# Reading a Minibinder Interface, Side Chain by Side Chain

Our target was a bacterial polyketide cyclase.

Target sequence: MPNVRLEENKQTVLAFYQAAINDKDHDAASKLLDHHYVQHNPRIADGLEGFREFVETLKADFPHLRAEVKRIFAEGDHVIAHVHGVRVPGGPETAIVDIFRLEEGRIAEHWDVMQQVPDEARNQNGMF

Starting minibinder sequence: MSEYFDPEEEREQRRLLREYIAQPDPQKEYWLRIIYYYIREYEKGHPRDLKPAIRVLKKLLNGEGDDMLYAF

Here is the predicted structure of the unmutated complex.
């Protein structure tokens, strides 16, 4: 049934956020990536080497960085996550949408868009 | 003595800062709040945050603010 695959793919992406972003453990996170991992964020180098460099940079520059997945969807072999990013406790926030393609239970491809959460808003609902 | 200051290095640092300030960049407050957090933690006796404060500040002065903001 496609629903079992969709749920498994969402769980893999959730584990990836925990390992890669919250734990900043590139070895653990890389086990969830396909060997031919493709990165589309132009600020992150391609492949598994680019991923390792990215995680090492997070540990050095943003040791307090935390990502919280607010909602997550799966369709076909893609997963979309709406993510709340905070680089320091009580500090400024980032809203992220990540798109992943999975292949045989591993993350094979990644895209994202981001925006800084503004200080002022025209409504009272927040961005999460 | 630590009070010696290289005039060429000072001129370059000031040029980089002026270029950063002059950029129509809505993230300036974003980065300053993060650096300020690191400094507060250092002042509380948490020395681990001094290195990230220095690294992030240097990257901003070197024009790398977007690279850091959008590499998440």
């Amino acid at each position: 049934m496609p629903n079992v695959r969709l749920e498994e793919n969402k769980q893999t992406v959730l584990a990836f956020y925990q390992a890669a972003i919250n734990d900043k453990d590139h070895d653990a996170a890389s086990k969830l990536l396909d060997h031919h991992y493709v990165q589309h964020n132009p600020r992150i180098a391609d492949g598994l080497e680019g991923f390792r460099e990215f995680v090492e940079t997070l540990k050095a520059d943003f040791p307090h960085l935390r990502a919280e997945v607010k909602r997550i969807f799966a369709e076909g072999d893609h997963v979309i996550a709406h993510v709340h990013g905070v680089r320091v406790p009580g500090g400024p926030e980032t809203a992220i949408v990540d798109i992943f393609r999975l292949e045989e239970g591993r993350i094979a491809e990644h895209w994202d868009v981001m925006q800084q959460v503004p200080d002022e808003a025209r409504n009272q609902n927040g961005m999460f | 003595m630590s009070e010696y200051f290289d005039p060429e290095e000072e001129r370059e640092q000031r040029r980089l800062l002026r270029e950063y300030i002059a950029q129509p960049d809505p993230q300036k407050e974003y980065w300053l709040r993060i650096i300020y957090y690191y400094i507060r933690e250092y002042e509380k006796g948490h020395p681990r945050d001094l290195k990230p404060a220095i690294r992030v500040l240097k990257k901003l002065l070197n024009g790398e603010g977007d690279d850091m903001l959008y590499a998440f």

Nothing was measured in a lab: every structure and every outcome here was a computed prediction.

## 1. p.Ala71Met

We began in binder helix 4, where Ala71 only grazed the target's Asn41, Arg43, Ile44, Phe54, Arg87 and Met114. With methionine there, the mutant was about as good a predicted binder as the starting design, which remained our baseline, the design to beat.

Met71 settled against target Arg43, Ile44, Phe54 and Thr57, and its backbone hydrogen-bonded to target Arg87, while binder Pro52 lost touch with target Asp61. Closer packing at this position brought no clear benefit.

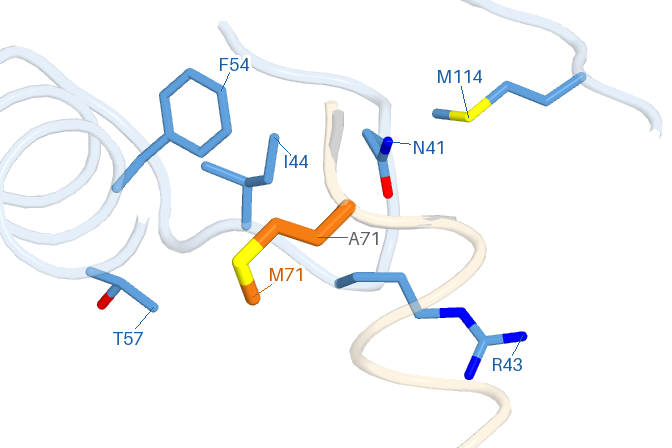
Here is p.Ala71Met, with the old side chain gray, the new one orange, and target residues including Arg43, Ile44, Phe54 and Thr57 blue. The close-ups each come from a single predicted structure, whose polar contacts are dashed; the description keeps to bonds found in a majority of the models.

## 2. p.Tyr30Glu and p.Leu69Glu

Tyr30, in binder helix 2, hydrogen-bonded to the target's Arg87 and Thr94 and lay against its Arg87, Pro92 and Gln116. Leu69, in binder helix 4, bonded to the same arginine through its backbone. Turning both into glutamate gave a far poorer predicted binder.

The mutant could not be placed reliably. You might expect acids to suit an arginine, but losing the aromatic ring and the hydrophobic leucine may have outweighed any attraction.

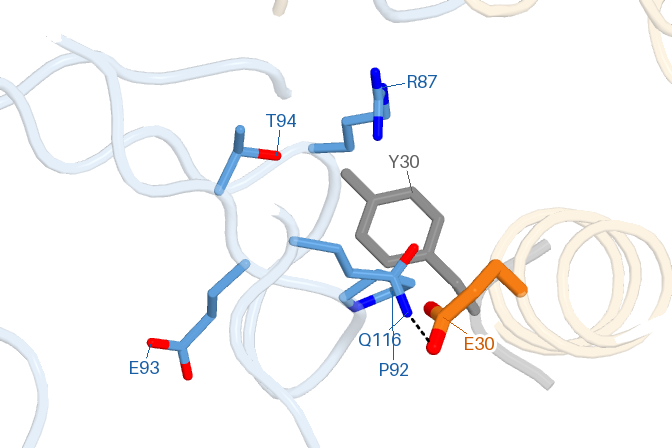
This view shows p.Tyr30Glu with target Arg87, Pro92, Thr94 and Gln116.

## 3. p.Tyr30Arg and p.Arg33Val

Next, the same tyrosine changed along with its helix 2 neighbour Arg33, which touched target Pro92 and formed a salt bridge with target Asp119. The result was a poorer predicted binder than the baseline.

The pose shifted. Binder Arg30 still reached target Pro92 and Gln116 but brought a positive charge close to target Arg87, while binder Val33 kept only the proline contact. Either repulsion or the missing salt bridge could have contributed.

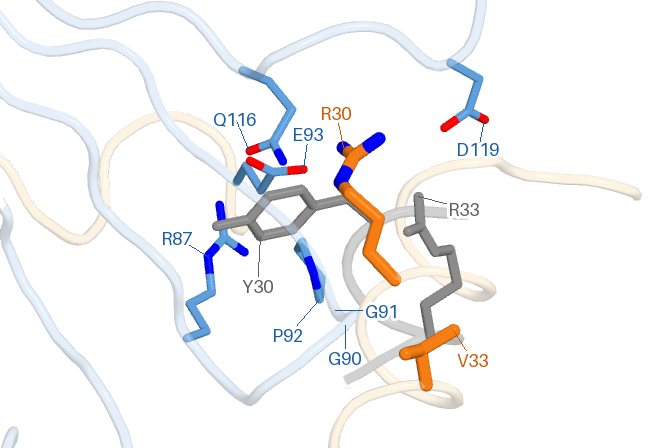
Both p.Tyr30Arg and p.Arg33Val appear with target Arg87, Pro92, Gln116 and Asp119.

## 4. p.Lys59Arg and p.Leu69Tyr

In binder helix 3, Lys59 formed a salt bridge with target Asp61; binder Leu69, remember, offered its backbone to target Arg87. With arginine and tyrosine in their places, the design was a much poorer predicted binder.

No trustworthy pose emerged. Arginine preserved the charge, so we might suspect the bulky tyrosine, but neither substitution was tested alone.

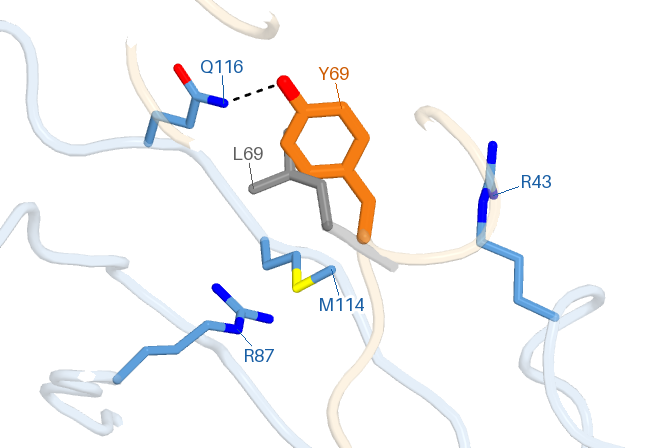
Here p.Leu69Tyr is drawn with target Arg43, Arg87, Met114 and Gln116.

## 5. p.Tyr70Asn

Tyr70, in binder helix 4, rested against the target's Arg43 and Met114 and made a backbone hydrogen bond to its Asn41. Asparagine made this mutant a poorer predicted binder.

The backbone bond and the arginine contact survived, but the methionine contact disappeared. A short polar amide probably could not replace the ring's broad surface.

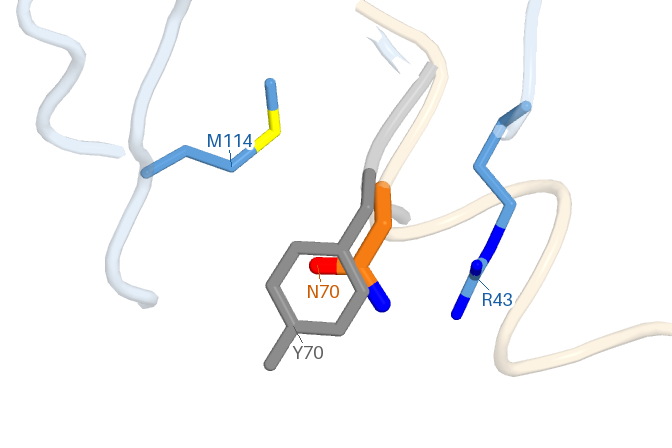
Target Arg43 and Met114 accompany p.Tyr70Asn.

## 6. p.Arg40Asp

Arg40 sat in binder helix 2 without any persistent target contact. Reversing its charge produced a far poorer predicted binder.

Asp40 did not engage the target either, yet binder Asp49 lost its hydrogen bond and packing with target His64, and binder Arg55 lost its salt bridge to target Asp61. The effect looked indirect, perhaps an altered charge balance that unsettled helix 3.

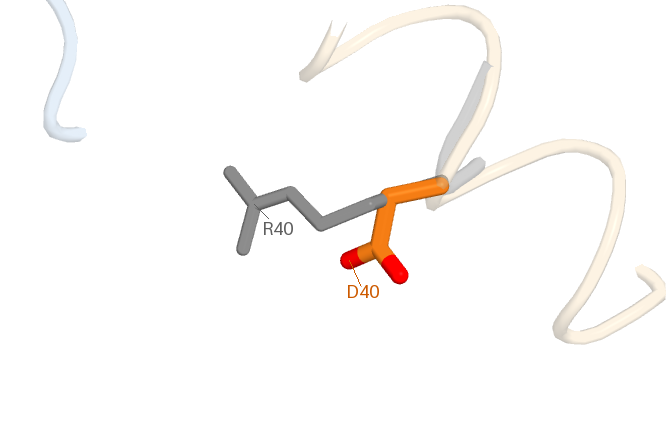
This close-up shows p.Arg40Asp, with no target residue near enough to draw.

## 7. p.Val56Leu and p.Ala71Glu

Val56, in binder helix 3, nestled against target Asp61 and Phe62, while binder Ala71 skimmed the patch around target Ile44 and Phe54. The mutant carrying leucine and glutamate was a much poorer predicted binder.

Its placement was too uncertain to read contacts from. Leucine may have crowded a snug site, or glutamate may have put a charge against hydrophobic surface.

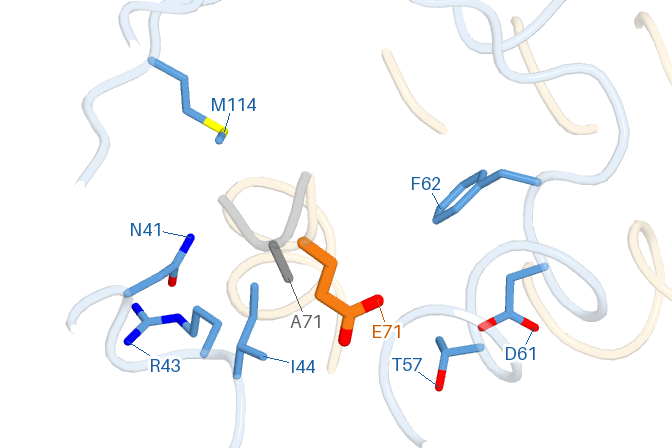
We see p.Ala71Glu with target Asn41, Arg43, Ile44, Thr57 and Phe62.

## 8. p.Tyr37Arg

Back in binder helix 2, Tyr37 lay across the target's His64, Val88 and Pro89. Arginine left us with a far poorer predicted binder.

The prediction found no dependable arrangement for the complex. A flexible, charged chain was plausibly a weak substitute for a flat ring on that largely nonpolar surface.

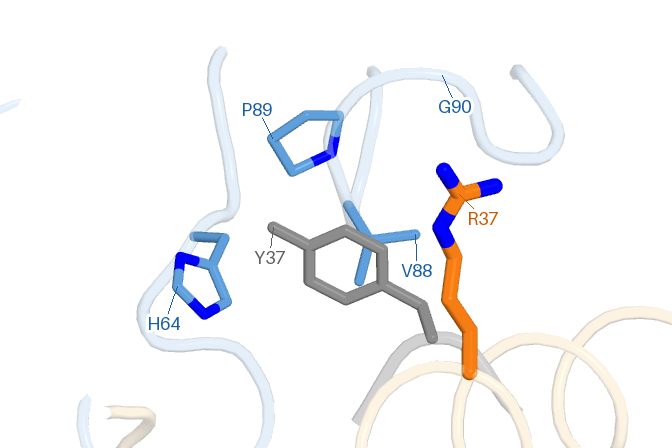
The p.Tyr37Arg mutant is laid onto the earlier design's pose, beside target His64, Val88 and Pro89.

## 9. p.Tyr30Phe and p.Tyr38Lys

Here binder Tyr30, the hydrogen-bond partner of target Arg87 and Thr94, gave up its hydroxyl. Lysine also replaced Tyr38 in the same helix, which bonded to the backbone of target Asp61 and touched target His64 and Val88. Together they made a much poorer predicted binder.

The binding mode was unresolved. Lost hydrogen bonds and lost ring packing were both plausible causes, so we could not judge phenylalanine by itself.

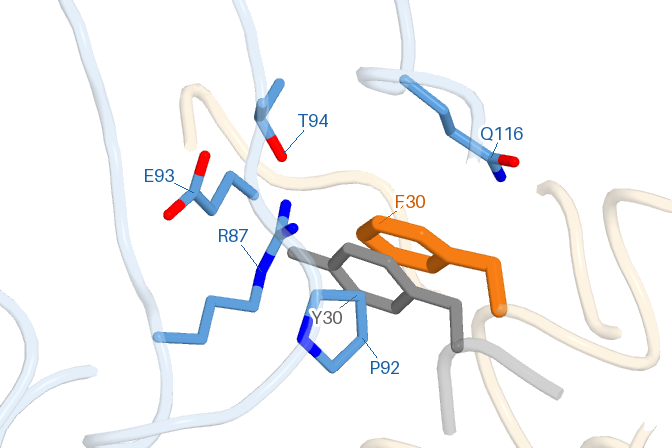
Shown here is p.Tyr30Phe with target Arg87, Pro92, Thr94 and Gln116.

## 10. p.Arg33Tyr

Now binder Arg33, which met target Pro92 and paired with target Asp119, changed on its own. The tyrosine mutant was a far poorer predicted binder.

It had no reliable pose. Tyrosine could not form the salt bridge, and its rigid ring may have fitted badly beside the target's loop.

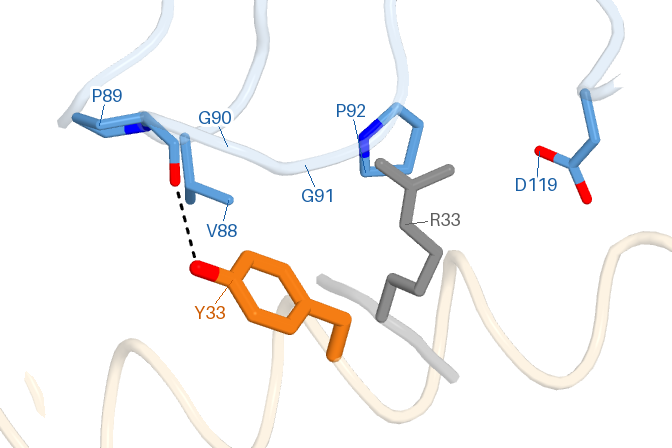
This is p.Arg33Tyr with target Gly90, Gly91, Pro92 and Asp119.

## 11. p.Arg48Glu

Arg48, in binder helix 3, had no lasting contact with the target. With its charge reversed, the design was a better predicted binder, and p.Arg48Glu was carried forward in the new baseline.

Glu48 made no regular contact either, although binder Lys59 now leaned against its salt-bridge partner, target Asp61. The contacts explained little; an electrostatic effect within the binder was one possibility.

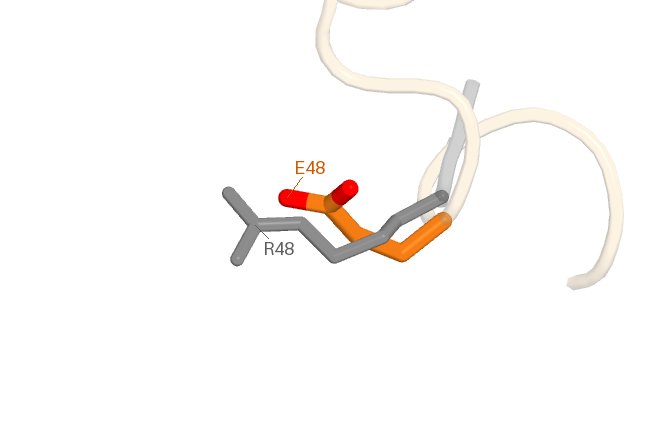
Here p.Arg48Glu appears with no target residue close enough to include.

## 12. p.Glu9Lys and p.Ala71Met

On that baseline, lysine replaced Glu9 in binder helix 1, which had no consistent target partner, and methionine replaced binder Ala71, which brushed target Asn41, Arg43, Ile44, Phe54 and Arg87. This pair yielded a much poorer predicted binder.

Met71 now lay against target Leu65, Ile96 and Met114, a different site from that in mutant 1. Binder Tyr70 lost its backbone bond to target Asn41, and binder Lys59 lost its new packing. Helix 4 may have been seated less favorably.

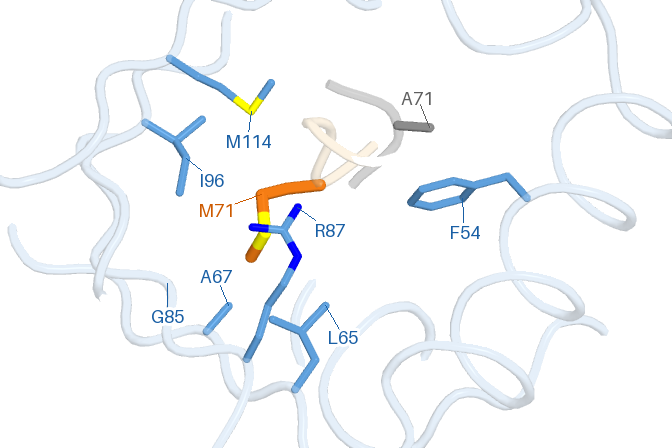
With the old binder laid onto the new pose, p.Ala71Met is shown among target Leu65, Ile96 and Met114.

## 13. p.Tyr70Asn

This substitution returned, now alongside Glu48. Binder Tyr70 had still been touching target Arg43 and Met114 and bonding to target Asn41. Compared with the baseline, the mutant was a poorer predicted binder.

Asn70 retained only the backbone bond, again suggesting that the ring's packing mattered.

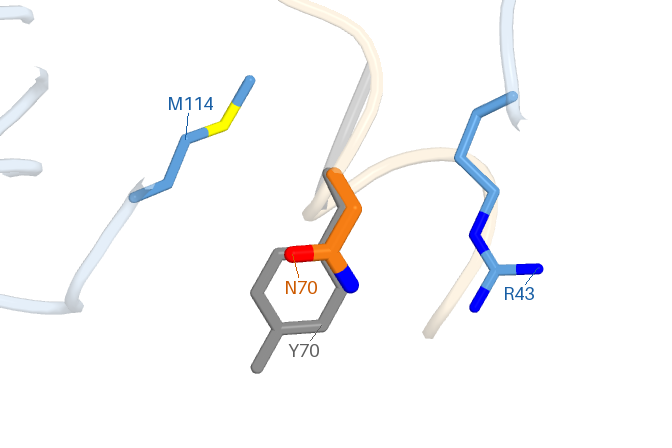
The view shows p.Tyr70Asn beside target Arg43 and Met114.

## 14. p.Tyr37Ile

Isoleucine took the place of binder Tyr37, the ring covering target His64, Val88 and Pro89. A far poorer predicted binder resulted.

Ile37 reached only the valine. Binder Tyr38 and Asp49 lost their packing with target His64, and binder Asp67 its salt bridge to target Arg43, despite some new helix 4 contacts. Being hydrophobic was apparently insufficient without the ring's reach and shape.

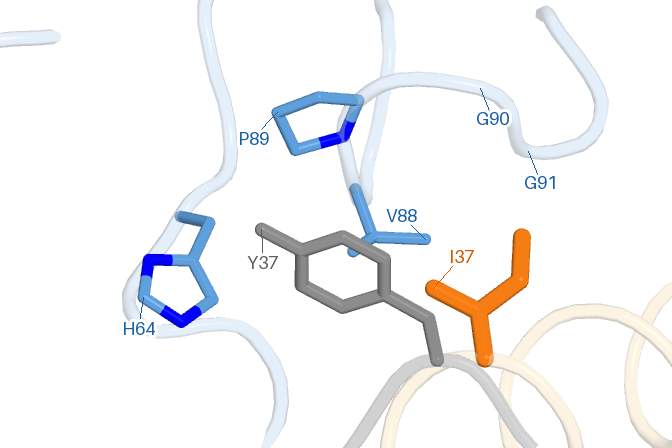
Target His64, Val88 and Pro89 are drawn around p.Tyr37Ile.

## 15. p.Glu9Lys and p.Tyr70Asn

This mutant combined substitutions at binder Glu9, which did not engage the target, and binder Tyr70, the partner of target Asn41, Arg43 and Met114. It was a poorer predicted binder.

Lys9 found no stable partner, Asn70 kept just its backbone bond, and binder Asp67 gained packing against target Arg43. Because the outcome resembled mutant 13, the missing ring could have accounted for it.

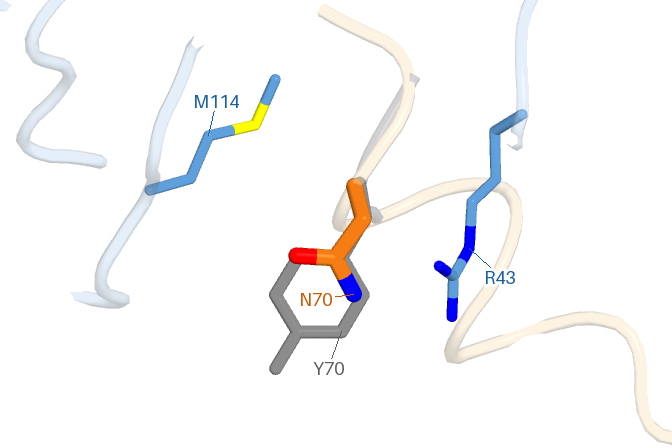
Here we see p.Tyr70Asn with target Arg43 and Met114.

## 16. p.Met1Gln and p.Ala71Met

Met1, at the binder's N-terminus, had no sustained target contact, and binder Ala71 still only skirted the patch around target Ile44 and Phe54. With glutamine and methionine, respectively, the mutant was a far better predicted binder. Both substitutions joined Glu48 in the baseline.

Met71 fitted against target Ile44, Phe54 and Thr57. Binder Phe72 gained contact with target Phe54 and a backbone bond to target Arg87 while leaving target Met114, and binder Tyr38 reached target Pro63. Binder Tyr30 gave up its bond to target Thr94, and binder Trp31 its contact with target Arg87.

Filling a hydrophobic patch plausibly helped. But methionine had made no clear difference in mutant 1 and accompanied a large setback in mutant 12, and Gln1 was never tested alone, so the credit belonged to the combination.

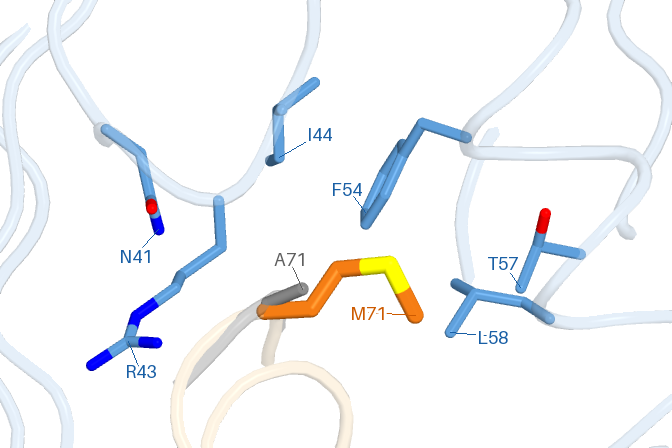
This close-up presents p.Ala71Met with target Ile44, Phe54, Thr57 and Leu58.

## 17. p.Tyr37Met

Binder Tyr37, still spanning target His64, Val88 and Pro89, now became methionine. Against the updated baseline, this was a much poorer predicted binder.

Met37 touched target Val88, Gly90 and Gly91, leaving the histidine and proline. Binder Tyr30 and Tyr38 also lost packing with target Arg87 and Pro63, respectively. As with arginine and isoleucine, the likeliest deficit was the aromatic ring.

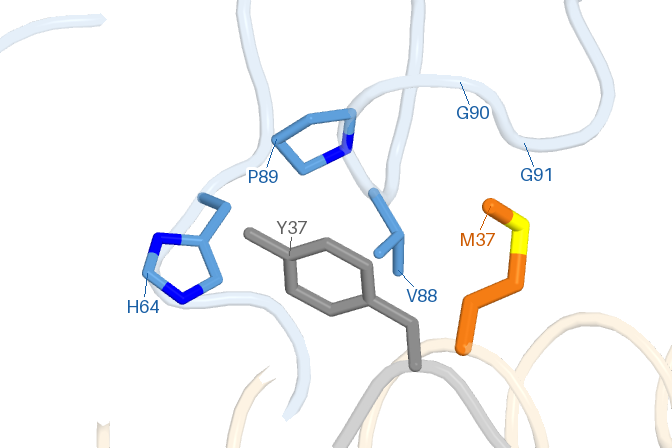
We see p.Tyr37Met with target His64, Val88, Pro89, Gly90 and Gly91.

## 18. p.Arg55Tyr and p.Lys59Asp

Arg55 and Lys59, in binder helix 3, both formed salt bridges with target Asp61, and Arg55 also touched target Ala60. Exchanging them for tyrosine and aspartate gave a far poorer predicted binder.

Tyr55 kept the alanine contact, but both bridges vanished, and binder Asp59 sat near the like charge of target Asp61. Trading attraction for repulsion was the probable cost, though we could not apportion it between the substitutions.

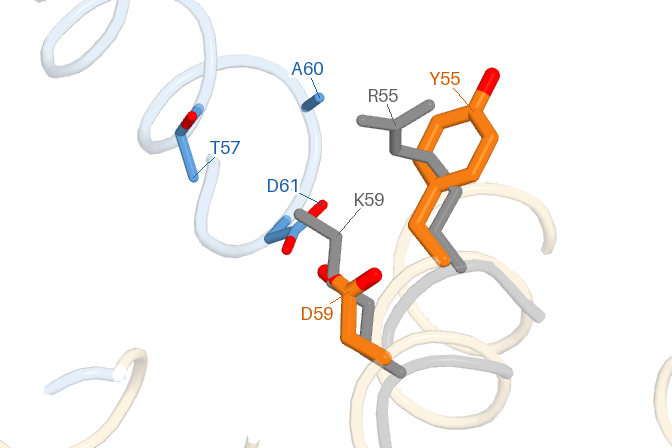
Both p.Arg55Tyr and p.Lys59Asp are shown with target Thr57, Ala60 and Asp61.

## What this target wanted

The best design was mutant 16, carrying p.Met1Gln, p.Arg48Glu and p.Ala71Met. It was a far better predicted binder than the start, with a confidently modelled interface.

Final sequence: QSEYFDPEEEREQRRLLREYIAQPDPQKEYWLRIIYYYIREYEKGHPEDLKPAIRVLKKLLNGEGDDMLYMF

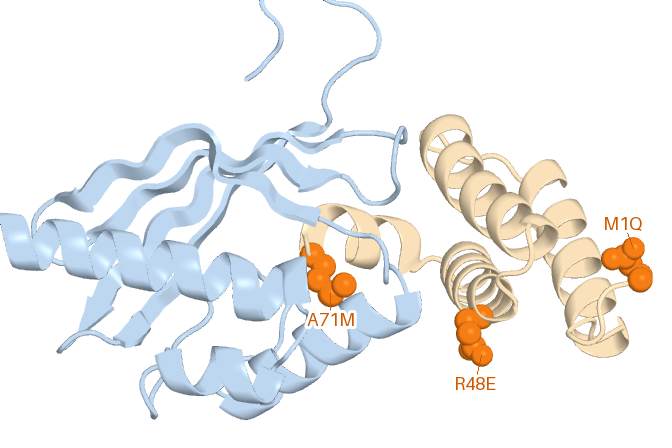
The whole final complex shows the target in pale blue, the binder in pale orange, and side chains differing from the start as orange spheres.

So what did the predictions favor? On binder helix 2, they favored tyrosine at 37, across target His64, Val88 and Pro89, and arginine at 33, beside target Pro92, even though its salt bridge was absent from the final model. Tyrosines at binder positions 30 and 38 combined packing with hydrogen bonds, although they were only changed in double mutants.

On binder helix 3, they favored positive side chains at 55 and 59 facing target Asp61. Toward the binder's C-terminus, they favored backbone bonds to target Asn41 and Arg87, tyrosine at 70 and, in the company of Gln1 and Glu48, methionine at 71, sharing the hydrophobic surface around target Phe54 with binder Phe72.

The predictions argued against removing those interface tyrosines or placing like charges beside target Asp61 and Arg87. They also called for care away from the contacts, where they favored an acid at binder position 48 but strongly disfavored one at 40.